# Reading the interface between a minibinder and a PadR regulator

The target is a transcription regulator PadR N-terminal domain-containing protein from the Terrabacteria group, and the binder is an 81-residue helical minibinder.

Target sequence: MTLPNPLEEVSGGLPRSFLRSCLLLLIAEKPSYGYDLQEGLNALGMVNADPGGLYRTLRSMEHDGLVASVWDSSEVGPPRRVYSLTEDGMDWLHAWAGAHAETRRILGSFLERYADVDASKPL

Starting design: SKEELIRKFNELADRFVAKYGGKEVVAELKRGFEEMVNSPNPEDQYEIFLFEAVDALYAAGKSAKAIFEFARRYDAIIDAV

Computed backbone of the complex, before any changes:
Amino acid sequence: MTLPNPLEEVSGGLPRSFLRSCLLLLIAEKPSYGYDLQEGLNALGMVNADPGGLYRTLRSMEHDGLVASVWDSSEVGPPRRVYSLTEDGMDWLHAWAGAHAETRRILGSFLERYADVDASKPL
Amino acid sequence: SKEELIRKFNELADRFVAKYGGKEVVAELKRGFEEMVNSPNPEDQYEIFLFEAVDALYAAGKSAKAIFEFARRYDAIIDAV
């Protein structure tokens, strides 16, 4: 049995709920094209995000009423879909921000306790 | 079903050619759509295919109005899955 690489799990195979909350955040900052969202996820440290998975997730979020999209031709080049946040999307973003704050607290406790283990077993 | 998706897309494509022309570019889109639907994970490709199709129609000189109509009808087909 091959153990998963923890860094690859965080970077390359993120949970759906975390991806959705990050997309809500990026779209809340400004109405966005899918290309902008791909770049925004990379900037948050979510490198290797799958473009197909990104678009499938946006489609699911629109179906769930968290985002809305329109076709836009105001830029030079072919028309593109622009995503914006709904009121429900903003409400869910606030809820996810609270959940992430709690996760950060729990992870802090984990790392403090890990530091004690590491200090007692010097490498 | 895959057959139903392909049939609906071909109907969209034929309607588009009848109204806006572009027989050659649309023939390529028909072939590409069938190939995508028959691939292992087509649901990951639906939006990417649409973007590529929009790019191809734009390059073929189709108006924003024609492209928006295409995209809306495409969305309706995919959303019914």

The target's site spans a helical stretch bearing Tyr55, Arg56 and Arg59, strands bearing Trp71, Arg80 and Arg81, and a loop containing Gly77, Pro78 and Pro79. The binder meets it with helices 3 and 4. Every structure and outcome here is a computed view of the interface, not a laboratory measurement. Each trial is compared with the working design, the best one so far.

## Glu47Ala, Leu50Arg and Phe51Tyr

What's the binding verdict on Glu47Ala, Leu50Arg and Phe51Tyr? Unfavorable: much weaker predicted binding. In the starting binder's helix 3, Glu47 forms a salt bridge with target Arg81, Leu50 rests on target Trp71, and Phe51 touches target Tyr55 and Trp71. The variant cannot be placed reliably. Removing an acid and adding a positive charge plausibly clashes with this arginine-rich site, but no replacement can be singled out.

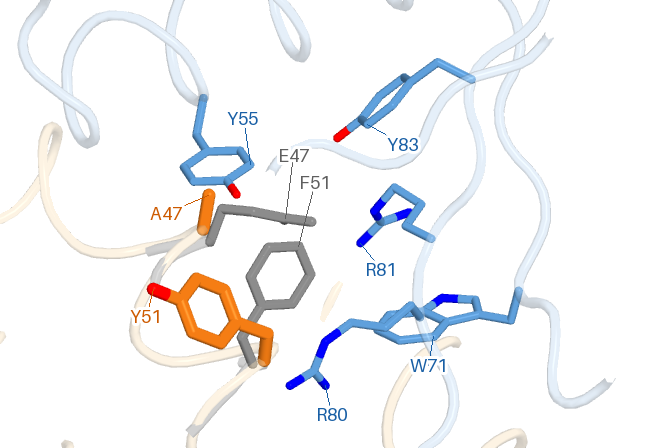
Phe51Tyr and Glu47Ala are laid onto the earlier pose near target Tyr55, Trp71 and Arg81, with old side chains gray, new ones orange and target residues blue. In every panel, a dashed line is a polar contact in that particular model; some don't hold up in repeat predictions, and the text doesn't count them.

## Tyr58Leu and Asp75Met

Is the variant with Tyr58Leu and Asp75Met worse at binding than the working design? Yes, it is predicted to be far worse. The binder gives up a ring lying against target Gly77 and Pro78 and an acid paired with target Arg81. No dependable pose emerges, and either loss could matter.

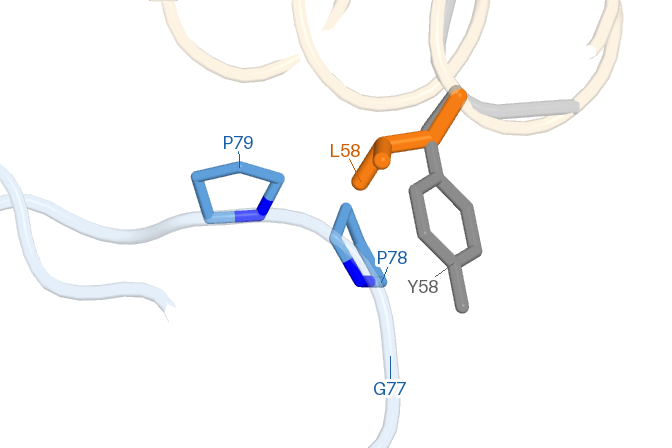
Tyr58Leu is overlaid on the earlier pose beside target Gly77, Pro78 and Pro79.

## Tyr58Ile

Suppose someone swaps in Tyr58Ile alone. Is that an upgrade? No, a large predicted downgrade, with the pose again uncertain. Glycine and proline offer a surface suited to a flat aromatic ring, which a short, branched isoleucine probably cannot cover.

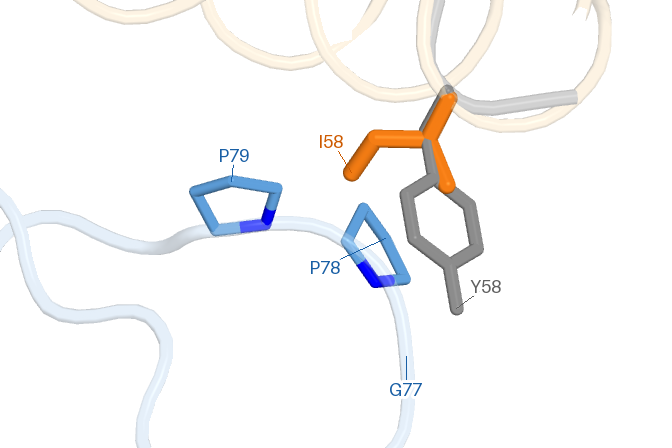
Tyr58Ile is superimposed on the earlier pose near target Gly77, Pro78 and Pro79.

## Asp75Thr

What does Asp75Thr do to the strength of the complex? It greatly weakens the modelled complex, leaving no trustworthy pose. Neutral threonine cannot keep the salt bridge from helix 4 to target Arg81, which suggests that the charge matters here.

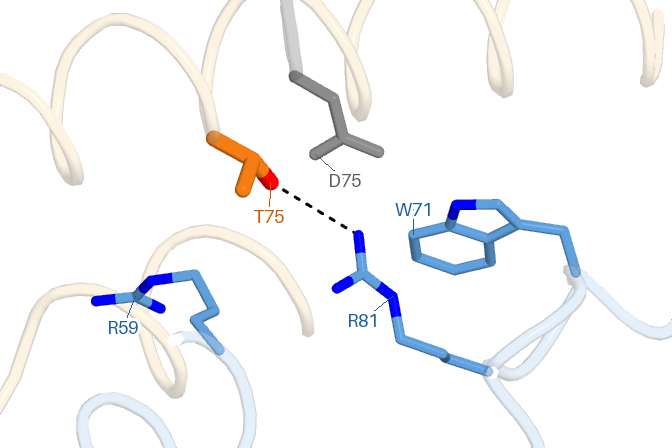
Asp75Thr appears with target Arg59, Trp71 and Arg81.

## Phe51Leu, Tyr58Trp and Arg72Glu

Can you tell whether Phe51Leu, Tyr58Trp and Arg72Glu damage the interface? They are predicted to benefit binding, and this variant becomes the working design.

Binder Trp58 keeps the contacts with target Gly77 and Pro78 and also reaches Pro79. Binder Leu51 holds target Tyr55 but lets go of Trp71, while position 72 makes no steady contact before or after. Elsewhere, binder Asp75 gains a salt bridge to target Arg59, and binder Asp55 leaves target Pro78. The broader ring is a plausible cause of the gain, though its effect is not isolated.

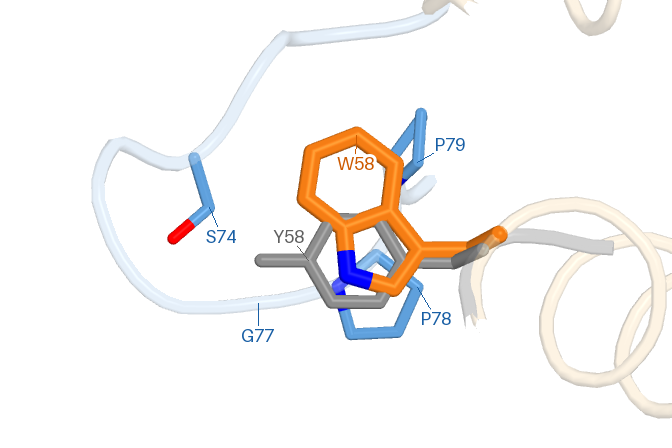
Tyr58Trp is shown with target Ser74, Gly77, Pro78 and Pro79.

## Glu43Arg, Leu51Phe and Asp75Leu

How would Glu43Arg, Leu51Phe and Asp75Leu change the interaction? They are expected to weaken it sharply. Binder Arg43 puts positive charge near target Arg56, and binder Leu75 forfeits the salt bridges to target Arg59 and Arg81. Binder Glu47 also switches from target Arg81 to Arg59. Although binder Phe51 reaches target Trp71 and Arg81 as well as Tyr55, the poorer charge match seems to outweigh that packing.

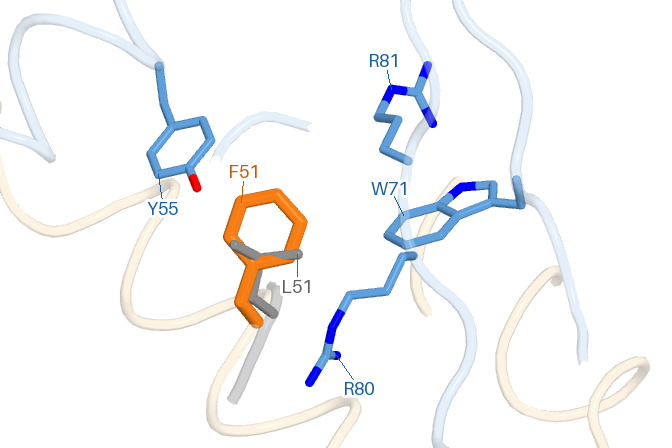
Leu51Phe sits among target Tyr55, Trp71, Arg80 and Arg81.

## Leu50Phe

What's the verdict on Leu50Phe? Unfavorable: computed binding is far weaker. Phenylalanine touches target Trp71 as leucine does, but binder Val54, a helical turn away, loses target Trp71 and Pro79. The larger side chain may prop the surfaces apart, keeping its own contact at a neighbor's expense.

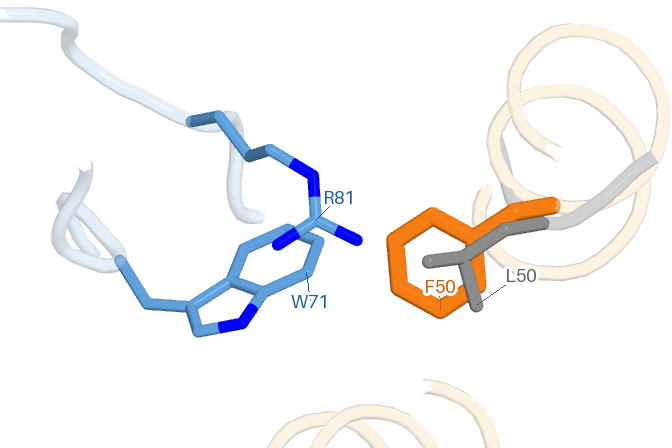
Leu50Phe is drawn beside target Trp71 and Arg81.

## Asn10Asp and Ala13Met

Is the variant with Asn10Asp and Ala13Met a worse binder? No, it is predicted to be about equivalent, and the working design stays. Neither helix 1 position steadily touches the target, before or after.

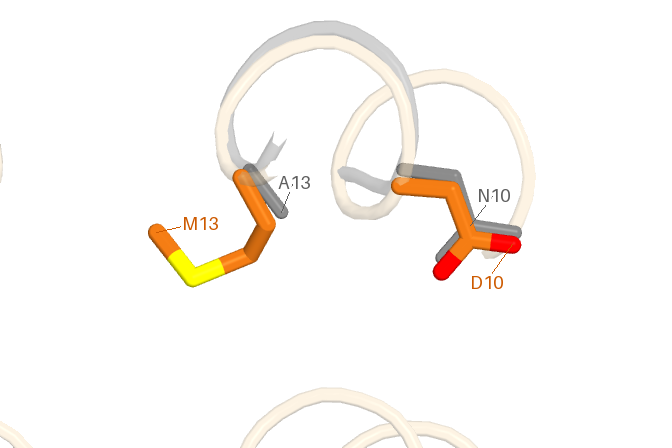
Asn10Asp and Ala13Met appear with no target residue close enough to draw.

## Glu34Arg, Leu51Glu and Ala64Ser

Suppose we swap in Glu34Arg, Leu51Glu and Ala64Ser. Is that an upgrade? No, a predicted downgrade, and the pose changes. Binder position 51 moves from target Tyr55 to Arg56. Binder position 64, formerly grazing target Ser73 and Pro79, now meets target Tyr35 and hydrogen-bonds to Gln38, while binder position 34 stays out of contact. A charge in place of a packed leucine may unsettle the original arrangement.

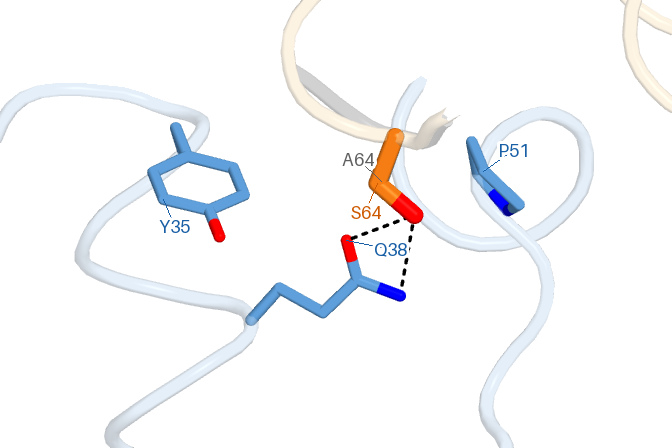
Ala64Ser is shown near target Tyr35, Gln38 and Pro51, with the old binder laid onto the new pose.

## Asp44Ser and Ala71Met

What do Asp44Ser and Ala71Met do to the complex? They greatly reduce its predicted strength and alter the pose. Binder Asp44 touches target Gly52 and pairs with Arg56, whereas serine finds no lasting partner. Binder position 71 shifts from target Trp71 to Tyr55, perhaps because methionine cannot fit where alanine does.

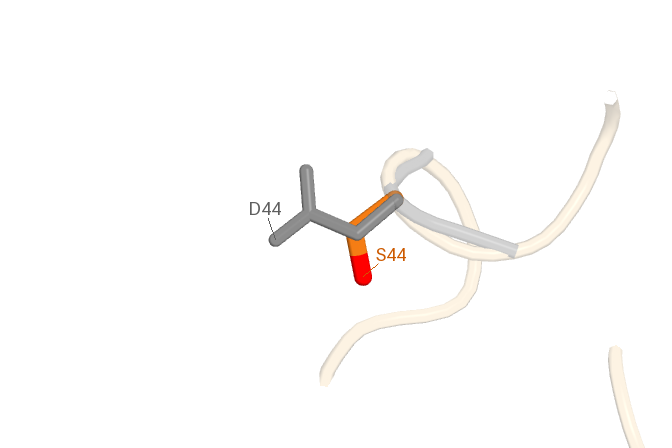
Asp44Ser is shown with the old binder laid onto the new pose and no target residue near enough to draw.

## Ala71Gln

Does Ala71Gln damage the interface? Yes, predicted binding suffers badly, and no reliable pose is found. Binder Ala71 lies directly against target Trp71, probably leaving little room for a longer, polar side chain.

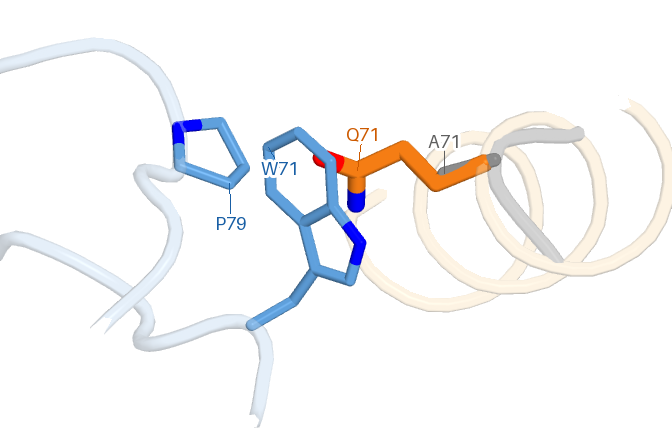
Ala71Gln is laid onto the earlier pose beside target Trp71 and Pro79.

## Phe33His

How would Phe33His change the interaction? It is predicted to strengthen it, and joins the working design. Neither side chain at this helix 2 position steadily touches the target, yet binder Glu47 gains a salt bridge to target Arg59, and binder Ile78 settles against the same arginine. The helices may adjust subtly, but the contacts do not explain how.

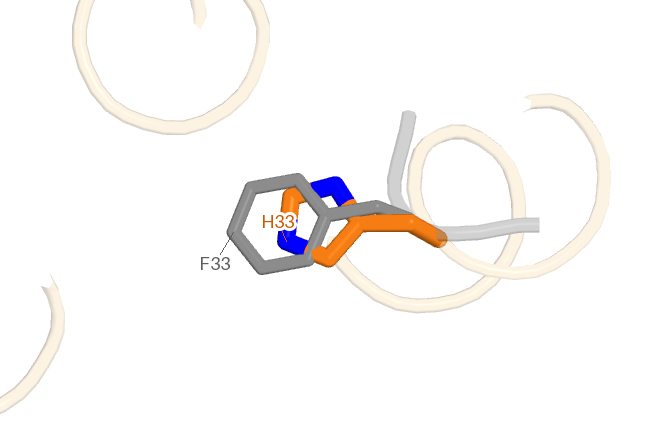
Phe33His appears with no target residue in drawing range.

## Leu51Tyr, Ala71Ile and Ile78Tyr

What's the binding verdict on Leu51Tyr, Ala71Ile and Ile78Tyr? Unfavorable: much weaker modelled binding. Binder Leu51 by now touches target Tyr55 and Trp71, and tyrosine adds target Arg80 and a hydrogen bond to the Arg81 backbone. Binder Ile71 stays on target Trp71. However, binder Tyr78 only brushes target Arg59, and binder Ile48 loses target Tyr55. The combined bulk may spoil a close fit.

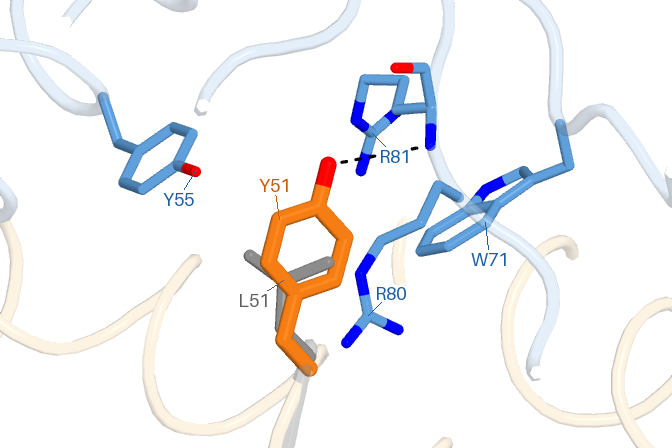
Leu51Tyr is drawn with target Tyr55, Trp71, Arg80 and Arg81.

## Asp44Gln and Leu51Tyr

Is the variant with Asp44Gln and Leu51Tyr worse at binding? Yes, far worse by prediction. Binder Gln44 loses the salt bridge to target Arg56. Binder Tyr51 again hydrogen-bonds to the backbone of target Arg81, but both it and binder Ile48 leave target Tyr55, and binder Glu47 loses its pairing with target Arg59 and Arg81. The new contacts apparently cannot repay those losses.

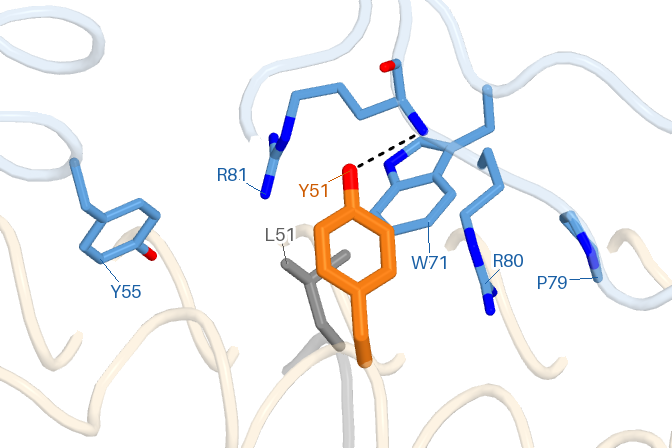
Leu51Tyr is shown among target Tyr55, Trp71, Pro79, Arg80 and Arg81.

## Glu47Tyr, Ala64Met and Asp79Tyr

Suppose Glu47Tyr, Ala64Met and Asp79Tyr go in together. Is that an upgrade? No, a steep predicted downgrade. Binder Tyr47 trades salt bridges with target Arg59 and Arg81 for hydrogen bonds to Arg81 and Tyr83. Binder Met64 presses closer to target Ser73 and Pro79, while binder Tyr79 leaves target Arg59 for His63. Binder Asp75 also loses that arginine. Removing so much negative charge is a plausible cause.

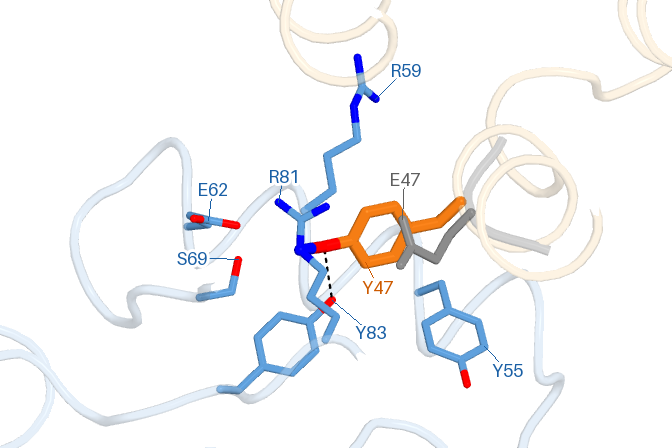
Glu47Tyr appears near target Tyr55, Arg59, Arg81 and Tyr83.

## Phe68Ile and Asp79Ala

What do Phe68Ile and Asp79Ala do to the strength of the complex? They raise it in the prediction, and both enter the working design. In helix 4, Ile68 keeps target Trp71 and Pro79 while releasing Ser73, and binder Asp75 gains a hydrogen bond to target Trp71. Target Arg59 loses its salt bridges with binder positions 47, 75 and 79, so these look dispensable here. The smaller side chains may let the helix seat better, though neither earns the credit alone.

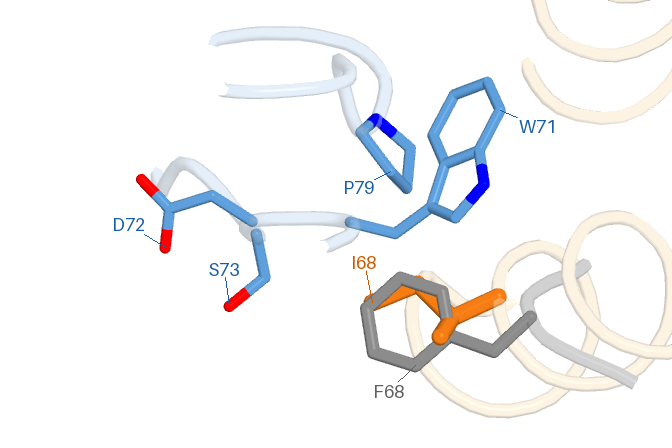
Phe68Ile is drawn beside target Trp71, Asp72, Ser73 and Pro79.

## Ile68Gln and Asp75Gln

Can you tell whether Ile68Gln and Asp75Gln damage the interface? Yes, binding is expected to suffer greatly. Binder Gln68 keeps its packing partners and adds a hydrogen bond to target Ser73. Binder Gln75 still hydrogen-bonds to target Trp71 but cannot form the salt bridge with Arg81, and binder Val54 loses target Pro79. As with Asp75Thr, the missing charge is a likely contributor.

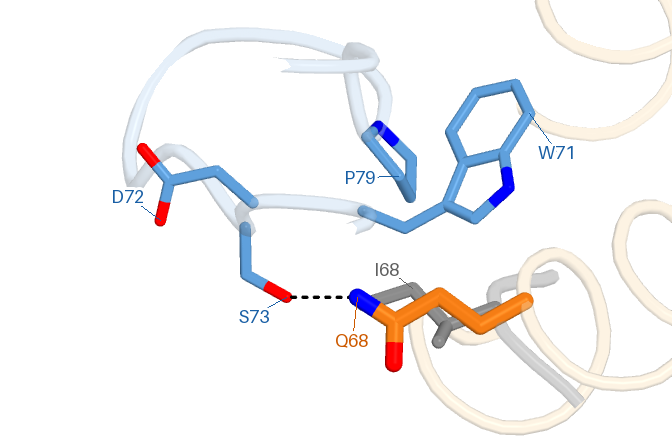
Ile68Gln is shown with target Trp71, Asp72, Ser73 and Pro79.

## Gly32Arg

How would Gly32Arg change the interaction? It likely wouldn't: predicted binding is about the same, and the replacement is not kept. This helix 2 position has no steady target contact with either residue.

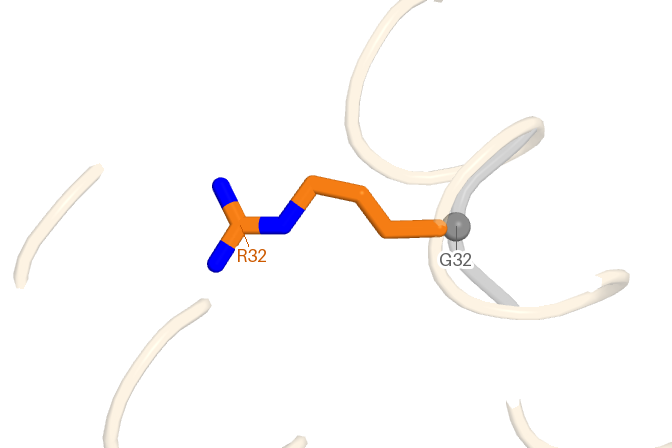
Gly32Arg appears with no target residue close enough to show.

## What does this target want from a binder?

The best design overall carries Phe33His, Phe51Leu, Tyr58Trp, Phe68Ile, Arg72Glu and Asp79Ala. It is predicted to bind far better than the start, with a confidently modelled interface.

Final design: SKEELIRKFNELADRFVAKYGGKEVVAELKRGHEEMVNSPNPEDQYEIFLLEAVDALWAAGKSAKAIIEFAERYDAIIAAV

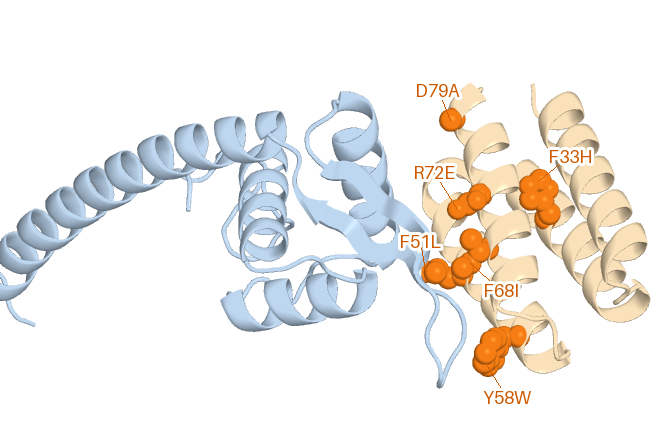
The whole final complex shows the target in pale blue, the binder in pale orange and the side chains that differ from the start as orange spheres.

The predictions favor acids facing the target's arginines: binder Asp44 at target Arg56, binder Asp55 at target Arg80, and binder Glu47 and Asp75 at target Arg81. The evidence is clearest for Asp75, while Asp55 is never varied.

They also favor a broad aromatic ring at binder position 58, against the target's glycine and proline loop. Around target Tyr55, Trp71 and Pro79, the preferred surface is compact and nonpolar, supplied by binder Ile48, Leu50, Leu51, Val54, Ile67, Ile68 and Ala71.

The things to avoid in the binder, by these predictions, are extra bulk at positions 50 and 71, a branched aliphatic residue at 58 and a neutral one at 75. Tyrosine at 51 and loss of the acids at 44 or 47 also fare poorly, though only ever alongside other replacements. Added hydrogen bonds do not appear to make up for disturbed packing or a lost salt bridge to target Arg81.